# Mutating an antibody Fv against an HTH crp-type domain-containing protein

Our target was an HTH crp-type domain-containing protein from Actinoplanes.

Target sequence: MTDPHRQIVFAGGSPWAAFSQNEMYKLAGESSTGPLHIRVLFAAMGKMNAFGHAELRVGELARILGTVTDTGEVMACRRDSVSAAIKEAKSRGLIAPESKARCLVLRHHIFQKSTKDRWRCSVHDLD

Starting Fv, numbered sequentially along each chain: VH: QVQLVQSGAEVKKPGSSVKVSCKASGGTFSNNLIHWVRQAPGQGLEWIGRINLNSGTTNYNQKFKGRATITADKSTSTAYMELSSLRSEDTAVYYCARATQQTTQILDYWGQGTLVTVSS VL: QIQLTQSPSSLSASVGDRVTITCSASSSVDWLYWYQQKPGKAPKAWIYNDDQLESGVPSRFSGSGSGTDYTLTISSLQPEDFATYYCQQDDGRVYTFGGGTKVEIK

Predicted starting complex, target first:
């Protein structure tokens, strides 16, 4: 491959706009952003690679979706609440059905990234 | 724009106390905590403690418990750090600092620093 | 309380070099943070949540690690990168800083 970057193209040449991944990741960690399934979408947007895979470390999503106590202690989101938020995000079509807590998957027809990435992720089987 | 403005430099004798102020202004934050961090000359960073400006709730580094007192005046958005029983090893620049996000607890705003010199 | 040990305490490098700084924790930490500090200035937030760059931090910087062992890497050192770098952890109650790594021009 001699092309250093992928071209972003949506069906029918539809217009698009860009977002900062760093800012999306930060918004995912704010309770005022919205319900947990919307914050899951923001976490995915903040971490996605060119394949649409947002790979997350063990416990990372639970901590992102957590809350902060009055003294500044971060309380990770409960496991069942994280699982329910992922399920809700899937049912609403916000993330792909193959999404897992360790790797959230975004649909290429909605989300594209122009970087040259070599690997899809370490979580999903190769198709 | 977010600013943290600290009181001016101080020279103190061993055994006395110092009270440093930090006025927070600007911005809307989901995080109300003000942290205090010191740095002795040529040395690393040392966390002293923190206060919630809204509730007044505090946490301290155990090393400073009993000597450091962190307080706040909610009406002026000002935090204070008082260190008692000063020793020469307390000579340092004292910073206040703030995290602007809920679950991302990095200190992304810092005051200009207050030099406290303890000399006999 | 968790102790953070940074290595090396100082290093000399040339513009264009790849630089790696390590931070080792005495027990497992959840999140590791990195700060950059230049002489006479307050520290600047640099890398948060192990590997997330703050706004304005150049992409030549990266963070990695988990558990007890963390690294900050500069892929191609630039003149503005000469500074002291501190790691920091938050165990939910207490912030702890590493001793710092001073990066100097060779």
């Amino acid at each position: 491959m001699t092309d250093p970057h992928r071209q972003i193209v949506f069906a029918g040449g539809s217009p698009w706009a860009a977002f900062s991944q760093n800012e999306m990741y930060k918004l995912a960690g704010e309770s005022s952003t919205g319900p947990l399934h919307i914050r899951v979408l923001f976490a995915a947007m903040g971490k996605m690679n060119a394949f649409g895979h947002a790979e997350l470390r063990v416990g990372e999503l639970a901590r992102i979706l957590g809350t902060v106590t009055d003294t500044g202690e971060v309380m990770a989101c409960r496991r069942d609440s994280v699982s329910a938020a992922i399920k809700e995000a899937k049912s609403r079509g916000l993330i792909a059905p193959e999404s897992k807590a360790r790797c959230l998957v975004l649909r290429h027809h909605i989300f594209q990234k122009s970087t040259k990435d070599r690997w899809r992720c370490s979580v999903h089987d190769l198709d | 724009q977010v600013q943290l403005v600290q009181s001016g430099a101080e020279v103190k004798k061993p055994g006395s106390s110092v009270k440093v102020s930090c006025k927070a202004s600007g911005g809307t934050f989901s995080n109300n905590l003000i942290h205090w961090v010191r740095q002795a000359p040529g040395q690393g960073l040392e966390w002293i403690g923190r206060i919630n400006l809204n509730s007044g709730t505090t946490n301290y580094n155990q090393k400073f418990k009993g000597r450091a007192t962190i307080t706040a005046d909610k009406s002026t958005s000002t935090a204070y750090m008082e260190l008692s029983s000063l020793r020469s090893e307390d000579t340092a620049v004292y910073y206040c600092a703030r995290a602007t996000q809920q679950t991302t607890q990095i200190l992304d705003y810092w005051g200009q620093g207050t030099l406290v010199t303890v000399s006999s | 309380q968790i102790q953070l040990t940074q290595s090396p305490s100082s290093l000399s490098a040339s513009v264009g070099d790849r630089v790696t700084i390590t931070c080792s924790a005495s027990s497992s930490v959840d999140w590791l943070y990195w700060y950059q500090q230049k002489p006479g200035k307050a520290p600047k937030a640099w890398i948060y949540n192990d590997d997330q760059l703050e706004s304005g931090v150049p992409s030549r910087f990266s963070g990695s690690g988990s558990g007890t062992d963390y690294t900050l890497t500069i892929s191609s050192l630039q003149p503005e990168d000469f500074a002291t770098y501190y790691c920091q952890q938050d165990d939910g109650r207490v912030y702890t800083f590493g001793g710092g790594t001073k990066v100097e021009i060779k």

Every structure and binding outcome here came from computation, not from experiment.

## Heavy leucine 33 to glycine and serine 55 to arginine

The first design changed heavy leucine 33 to glycine and heavy serine 55 to arginine. Leu33 had rested against target Gly72, and Ser55 had hydrogen-bonded to target Asp70. According to the structural model, the pair decreased binding relative to the parent, meaning the best design so far. No reliable pose emerged, so neither mutation could be singled out.

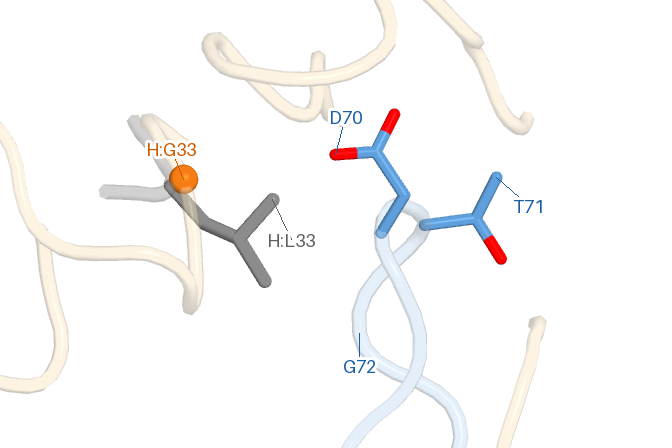
Heavy leucine 33 to glycine, overlaid on the parent's pose, with the old residue gray, the new one orange, and target Asp70, Thr71 and Gly72 blue. Here and below, any dashes link polar atoms that lie close in one sampled model; only those that persist from model to model count as bonds in the text.

## Heavy leucine 33 to asparagine and threonine 100 to isoleucine

Next came heavy leucine 33 to asparagine, beside target Gly72, with heavy threonine 100 to isoleucine. Thr100 had only grazed target Glu30. The model said these mutations weakened the interface, and it could not place the antibody with confidence. Both designs so far had removed Leu33, suggesting that its packing mattered, although neither changed it alone.

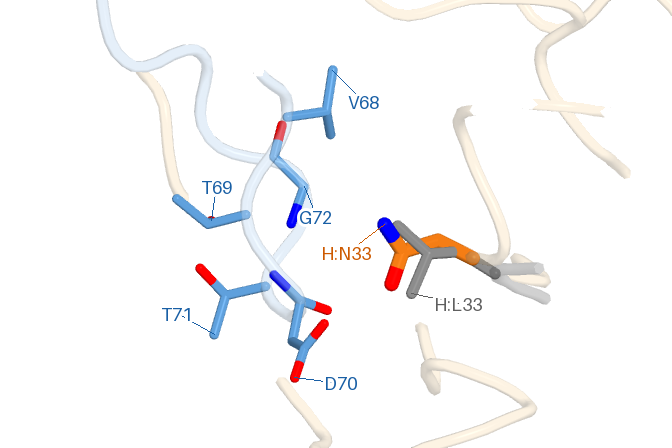
Heavy leucine 33 to asparagine, beside target Val68 through Gly72.

## Heavy glutamine 102 to leucine

In CDR-H3, heavy Gln102 had packed against target Glu30 and hydrogen-bonded to both Glu30 and Ser31. With glutamine 102 to leucine, predicted binding went down against the parent. The pose was uncertain, but a nonpolar side chain probably suited this polar patch less well than an amide.

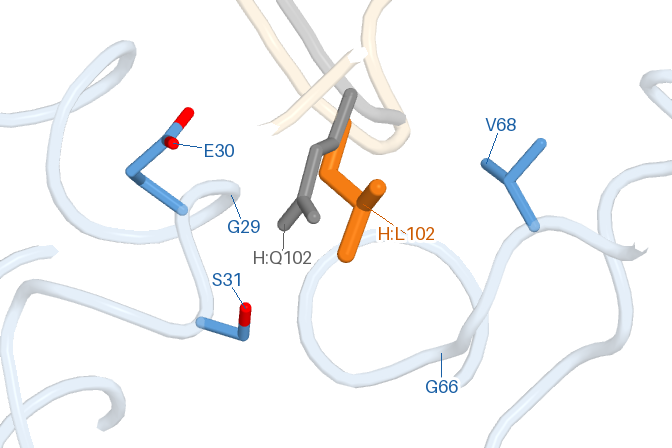
Heavy glutamine 102 to leucine, near target Gly29, Glu30, Ser31 and Val68.

## Heavy asparagine 52 to serine

Heavy asparagine 52 to serine shortened a CDR-H2 residue that had hydrogen-bonded to the backbone and side chain of target Asp70. In the structural model, this decreased binding. No trustworthy pose resulted, though serine may have lacked the reach to keep those bonds.

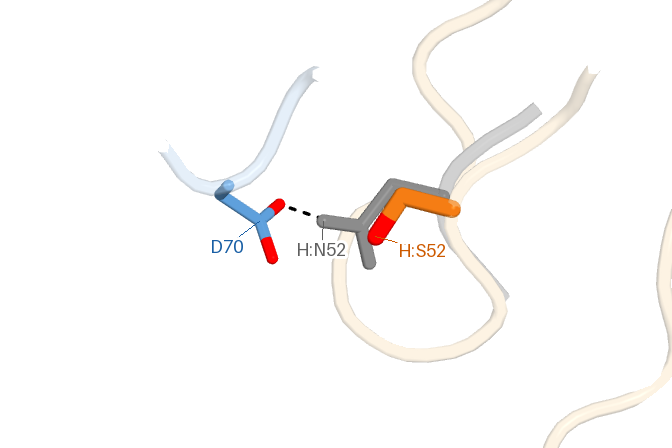
Heavy asparagine 52 to serine, beside target Asp70.

## Heavy serine 55 to histidine

In the same loop, heavy serine 55 to histidine replaced another hydrogen-bond partner of target Asp70. The model reported a weaker interface, with no dependable geometry. Histidine, like arginine earlier, may have been too bulky for a spot that accommodated a small hydroxyl.

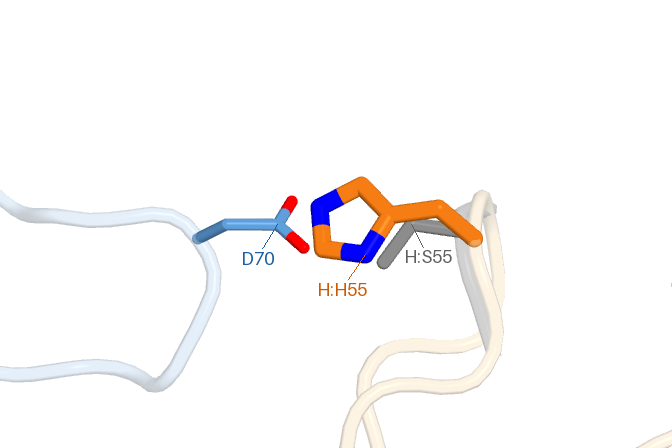
Heavy serine 55 to histidine, overlaid on the parent's pose beside target Asp70.

## Heavy glutamine 101 to aspartate and light aspartate 51 to tryptophan

This design combined heavy glutamine 101 to aspartate with light aspartate 51 to tryptophan. Gln101 had leaned on target Lys26, while Asp51 had formed a salt bridge with target Lys47. Predicted binding fell, and the starting design remained the parent. The pose was unresolved; losing the bridge or putting an acid near target Glu30 could each have contributed.

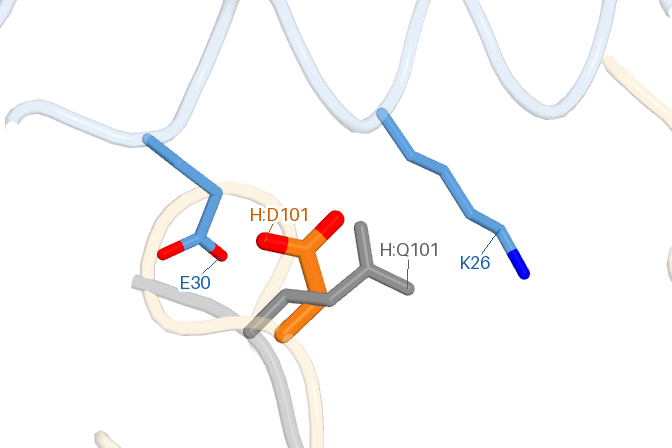
Heavy glutamine 101 to aspartate, overlaid on the parent's pose near target Lys26 and Glu30.

## Heavy glutamine 101 to tyrosine

Heavy glutamine 101 to tyrosine changed that same neighbour of target Lys26, this time alone. According to the structural model, it greatly increased binding, and this design became the parent.

Tyr101 packed against target Lys26 and Glu30 and hydrogen-bonded to Glu23. Its ring probably covered the aliphatic stems of these helical residues while its hydroxyl reached a polar partner. The loop's other contacts shifted too: heavy Thr104 met target Lys26, and heavy Thr103 lost its bond to the backbone of target Ile64.

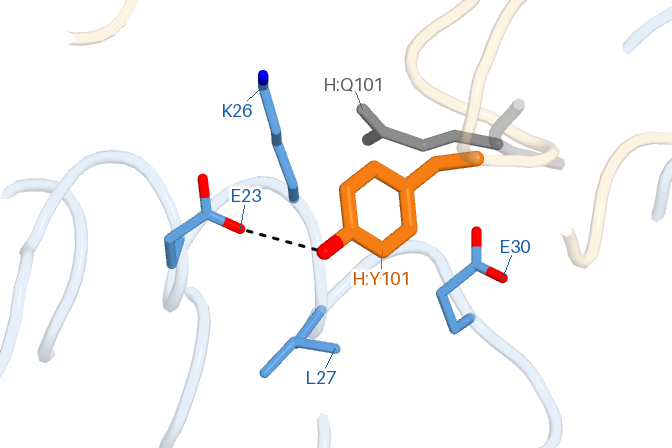
Heavy glutamine 101 to tyrosine, among target Glu23, Lys26, Leu27 and Glu30.

## Light aspartate 50 to phenylalanine

Over in CDR-L2, light aspartate 50 to phenylalanine replaced a salt-bridge partner of target Arg57. The model said this strengthened the interface, so the mutation was carried forward.

Phe50 lay against Arg57, light Trp31 gained contact with target Glu60, and heavy Thr103 recovered its bond to target Ile64. Arginine offers a flat face and a greasy stem as well as a charge, and covering these may have been worth more than an ion pair competing with water.

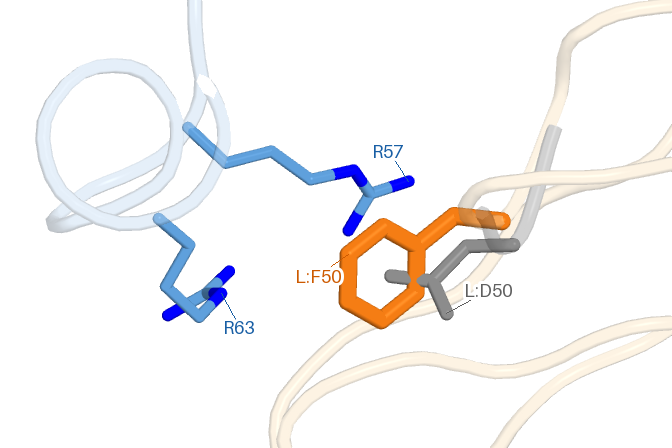
Light aspartate 50 to phenylalanine, near target Arg57 and Arg63.

## Heavy threonine 57 to alanine and threonine 104 to phenylalanine

Heavy threonine 57 to alanine arrived together with heavy threonine 104 to phenylalanine. Thr57 had hydrogen-bonded to target Asp70 and touched Thr71; Thr104 had touched target Lys26. Predicted binding went up against the parent, and both mutations were kept.

Ala57 gave up the hydrogen bond and simply rested on Asp70, while Phe104 spread across target Tyr25, Lys26 and Ile64. Heavy Gln102 also gained contacts with target Gly29 and Val68. Broader hydrophobic packing was a plausible reason, but the two mutations' shares could not be separated.

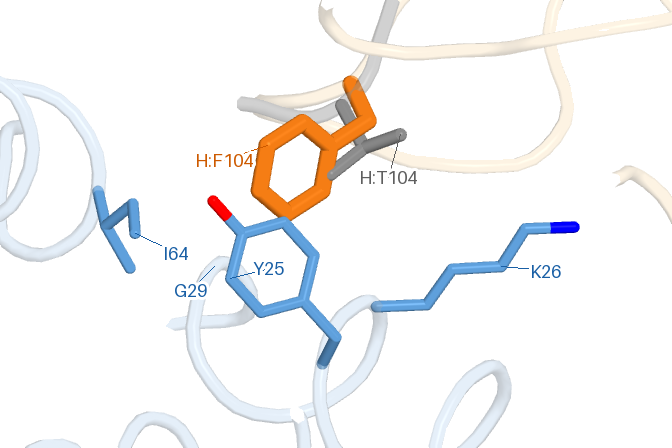
Heavy threonine 104 to phenylalanine, among target Tyr25, Lys26, Gly29 and Ile64.

## Heavy glutamine 102 to leucine in the new parent

Heavy glutamine 102 to leucine then returned. By now Gln102 hydrogen-bonded to target Gly29, Glu30 and Ser31 and packed against Glu30 and Val68. According to the structural model, the mutation again decreased binding.

Leu102 kept the Val68 contact and its own backbone's bond to Glu30, but lost the bonds to Gly29 and Ser31, which pointed to the amide as the useful feature. Light-chain salt bridges to target Arg63 and Lys47 also disappeared.

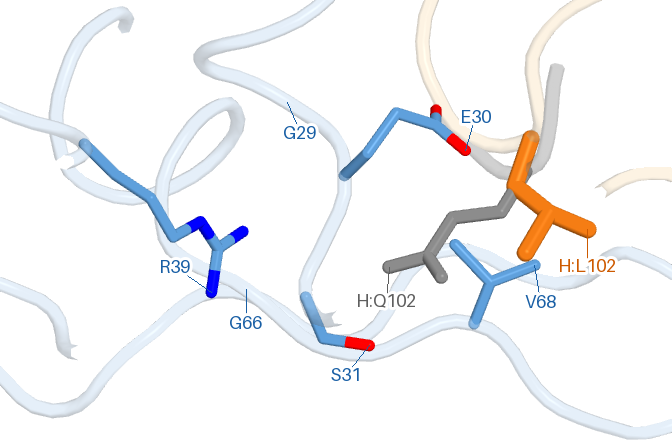
Heavy glutamine 102 to leucine, near target Gly29, Glu30, Ser31, Arg39 and Val68.

## Heavy phenylalanine 104 to proline

Heavy phenylalanine 104 to proline exchanged the ring lying across target Tyr25, Lys26 and Ile64. The model said this severely weakened the interface.

Pro104 reached only Tyr25. Heavy Tyr101 also lost its packing on target Lys26, and heavy Ser30 its bond to target Glu30. Proline probably left the patch underfilled, and its constrained backbone may have disturbed the loop.

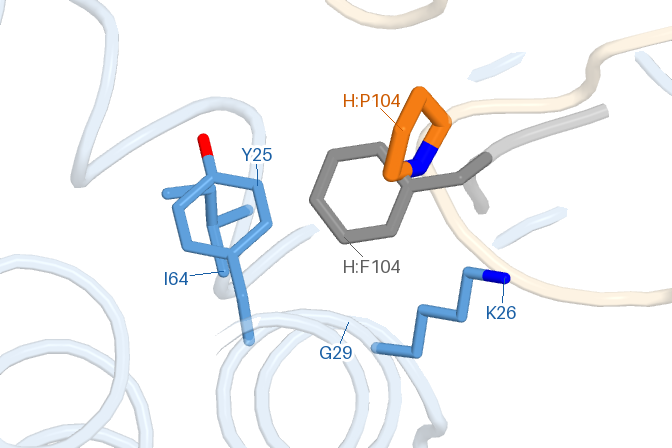
Heavy phenylalanine 104 to proline, among target Tyr25, Lys26, Gly29 and Ile64.

## Light phenylalanine 50 to glutamate

Light phenylalanine 50 to glutamate put an acid where the ring had covered target Arg57. Computed binding was down against the parent.

Yet Glu50 still packed against Arg57 and formed salt bridges with both it and target Arg63, while light Asp30 lost its own bridge to Arg63. The new pairing may partly have displaced an existing one. Both acids had now trailed phenylalanine, suggesting that aromatic surface counted for more than charge here.

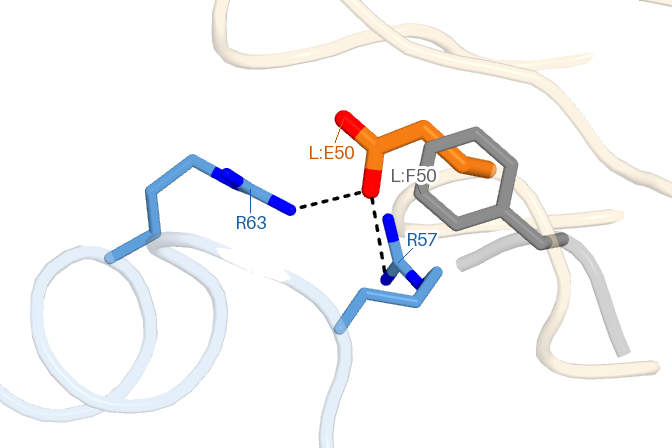
Light phenylalanine 50 to glutamate, near target Arg57 and Arg63.

## Light tyrosine 48 to leucine

Light tyrosine 48 to leucine took us into the framework. Tyr48 had packed against target Tyr25 and Lys26 and hydrogen-bonded to the backbone of Asn22. In the structural model, binding was essentially unaffected, and the parent was retained. Leu48 preserved the packing without the hydrogen bond, so that bond appeared dispensable.

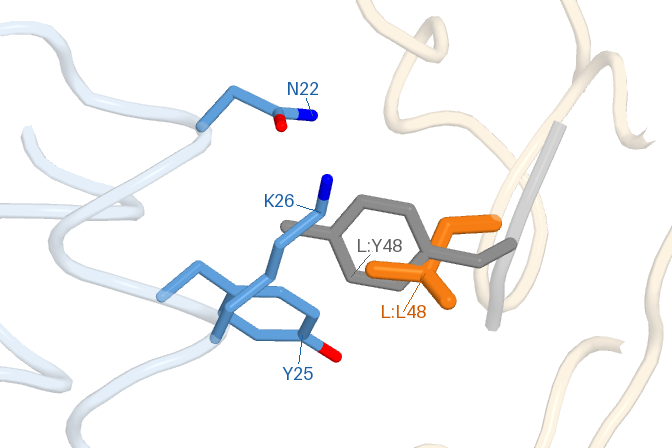
Light tyrosine 48 to leucine, beside target Asn22, Tyr25 and Lys26.

## Light tyrosine 48 to aspartate

Light tyrosine 48 to aspartate placed a charge where the tyrosine had met target Asn22, Tyr25 and Lys26. The model said this weakened the interface. Asp48 formed a salt bridge with Lys26 but lost the packing that tyrosine and leucine shared, which was probably this position's main contribution.

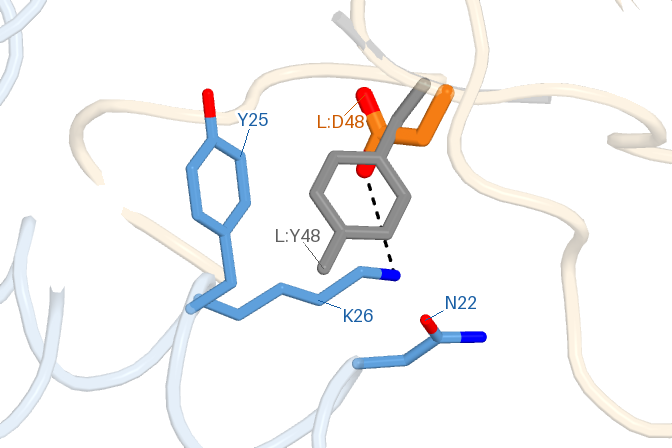
Light tyrosine 48 to aspartate, beside target Asn22, Tyr25 and Lys26.

## The mutations carried forward

The best design carried heavy threonine 57 to alanine, heavy glutamine 101 to tyrosine, heavy threonine 104 to phenylalanine and light aspartate 50 to phenylalanine. Its predicted binding was far better than the starting design's, and its interface was modelled with confidence.

Final Fv: VH: QVQLVQSGAEVKKPGSSVKVSCKASGGTFSNNLIHWVRQAPGQGLEWIGRINLNSGATNYNQKFKGRATITADKSTSTAYMELSSLRSEDTAVYYCARATYQTFQILDYWGQGTLVTVSS VL: QIQLTQSPSSLSASVGDRVTITCSASSSVDWLYWYQQKPGKAPKAWIYNFDQLESGVPSRFSGSGSGTDYTLTISSLQPEDFATYYCQQDDGRVYTFGGGTKVEIK

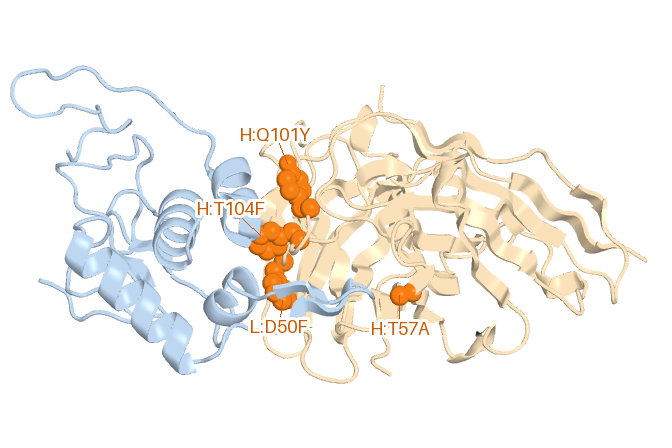
The whole final complex, with the target pale blue, the binder pale orange and the mutated side chains as orange spheres.

So what did this target want? The predictions favored aromatic side chains at heavy 101 and 104, covering target Tyr25, Lys26, Glu30 and Ile64, with a hydrogen-bonding glutamine at heavy 102. On the light chain, they favored phenylalanine at 50 against target Arg57, and either tyrosine or leucine at 48 for packing. Around the target's Asp70 loop, on less certain evidence, they favored keeping heavy Leu33, Asn52 and Ser55, and they accommodated alanine at heavy 57.

They argued against proline at heavy 104, leucine at heavy 102 and bulk at heavy 55. They also disfavored acids at light 48 and 50, where even a modelled salt bridge did not make up for the side chain it replaced.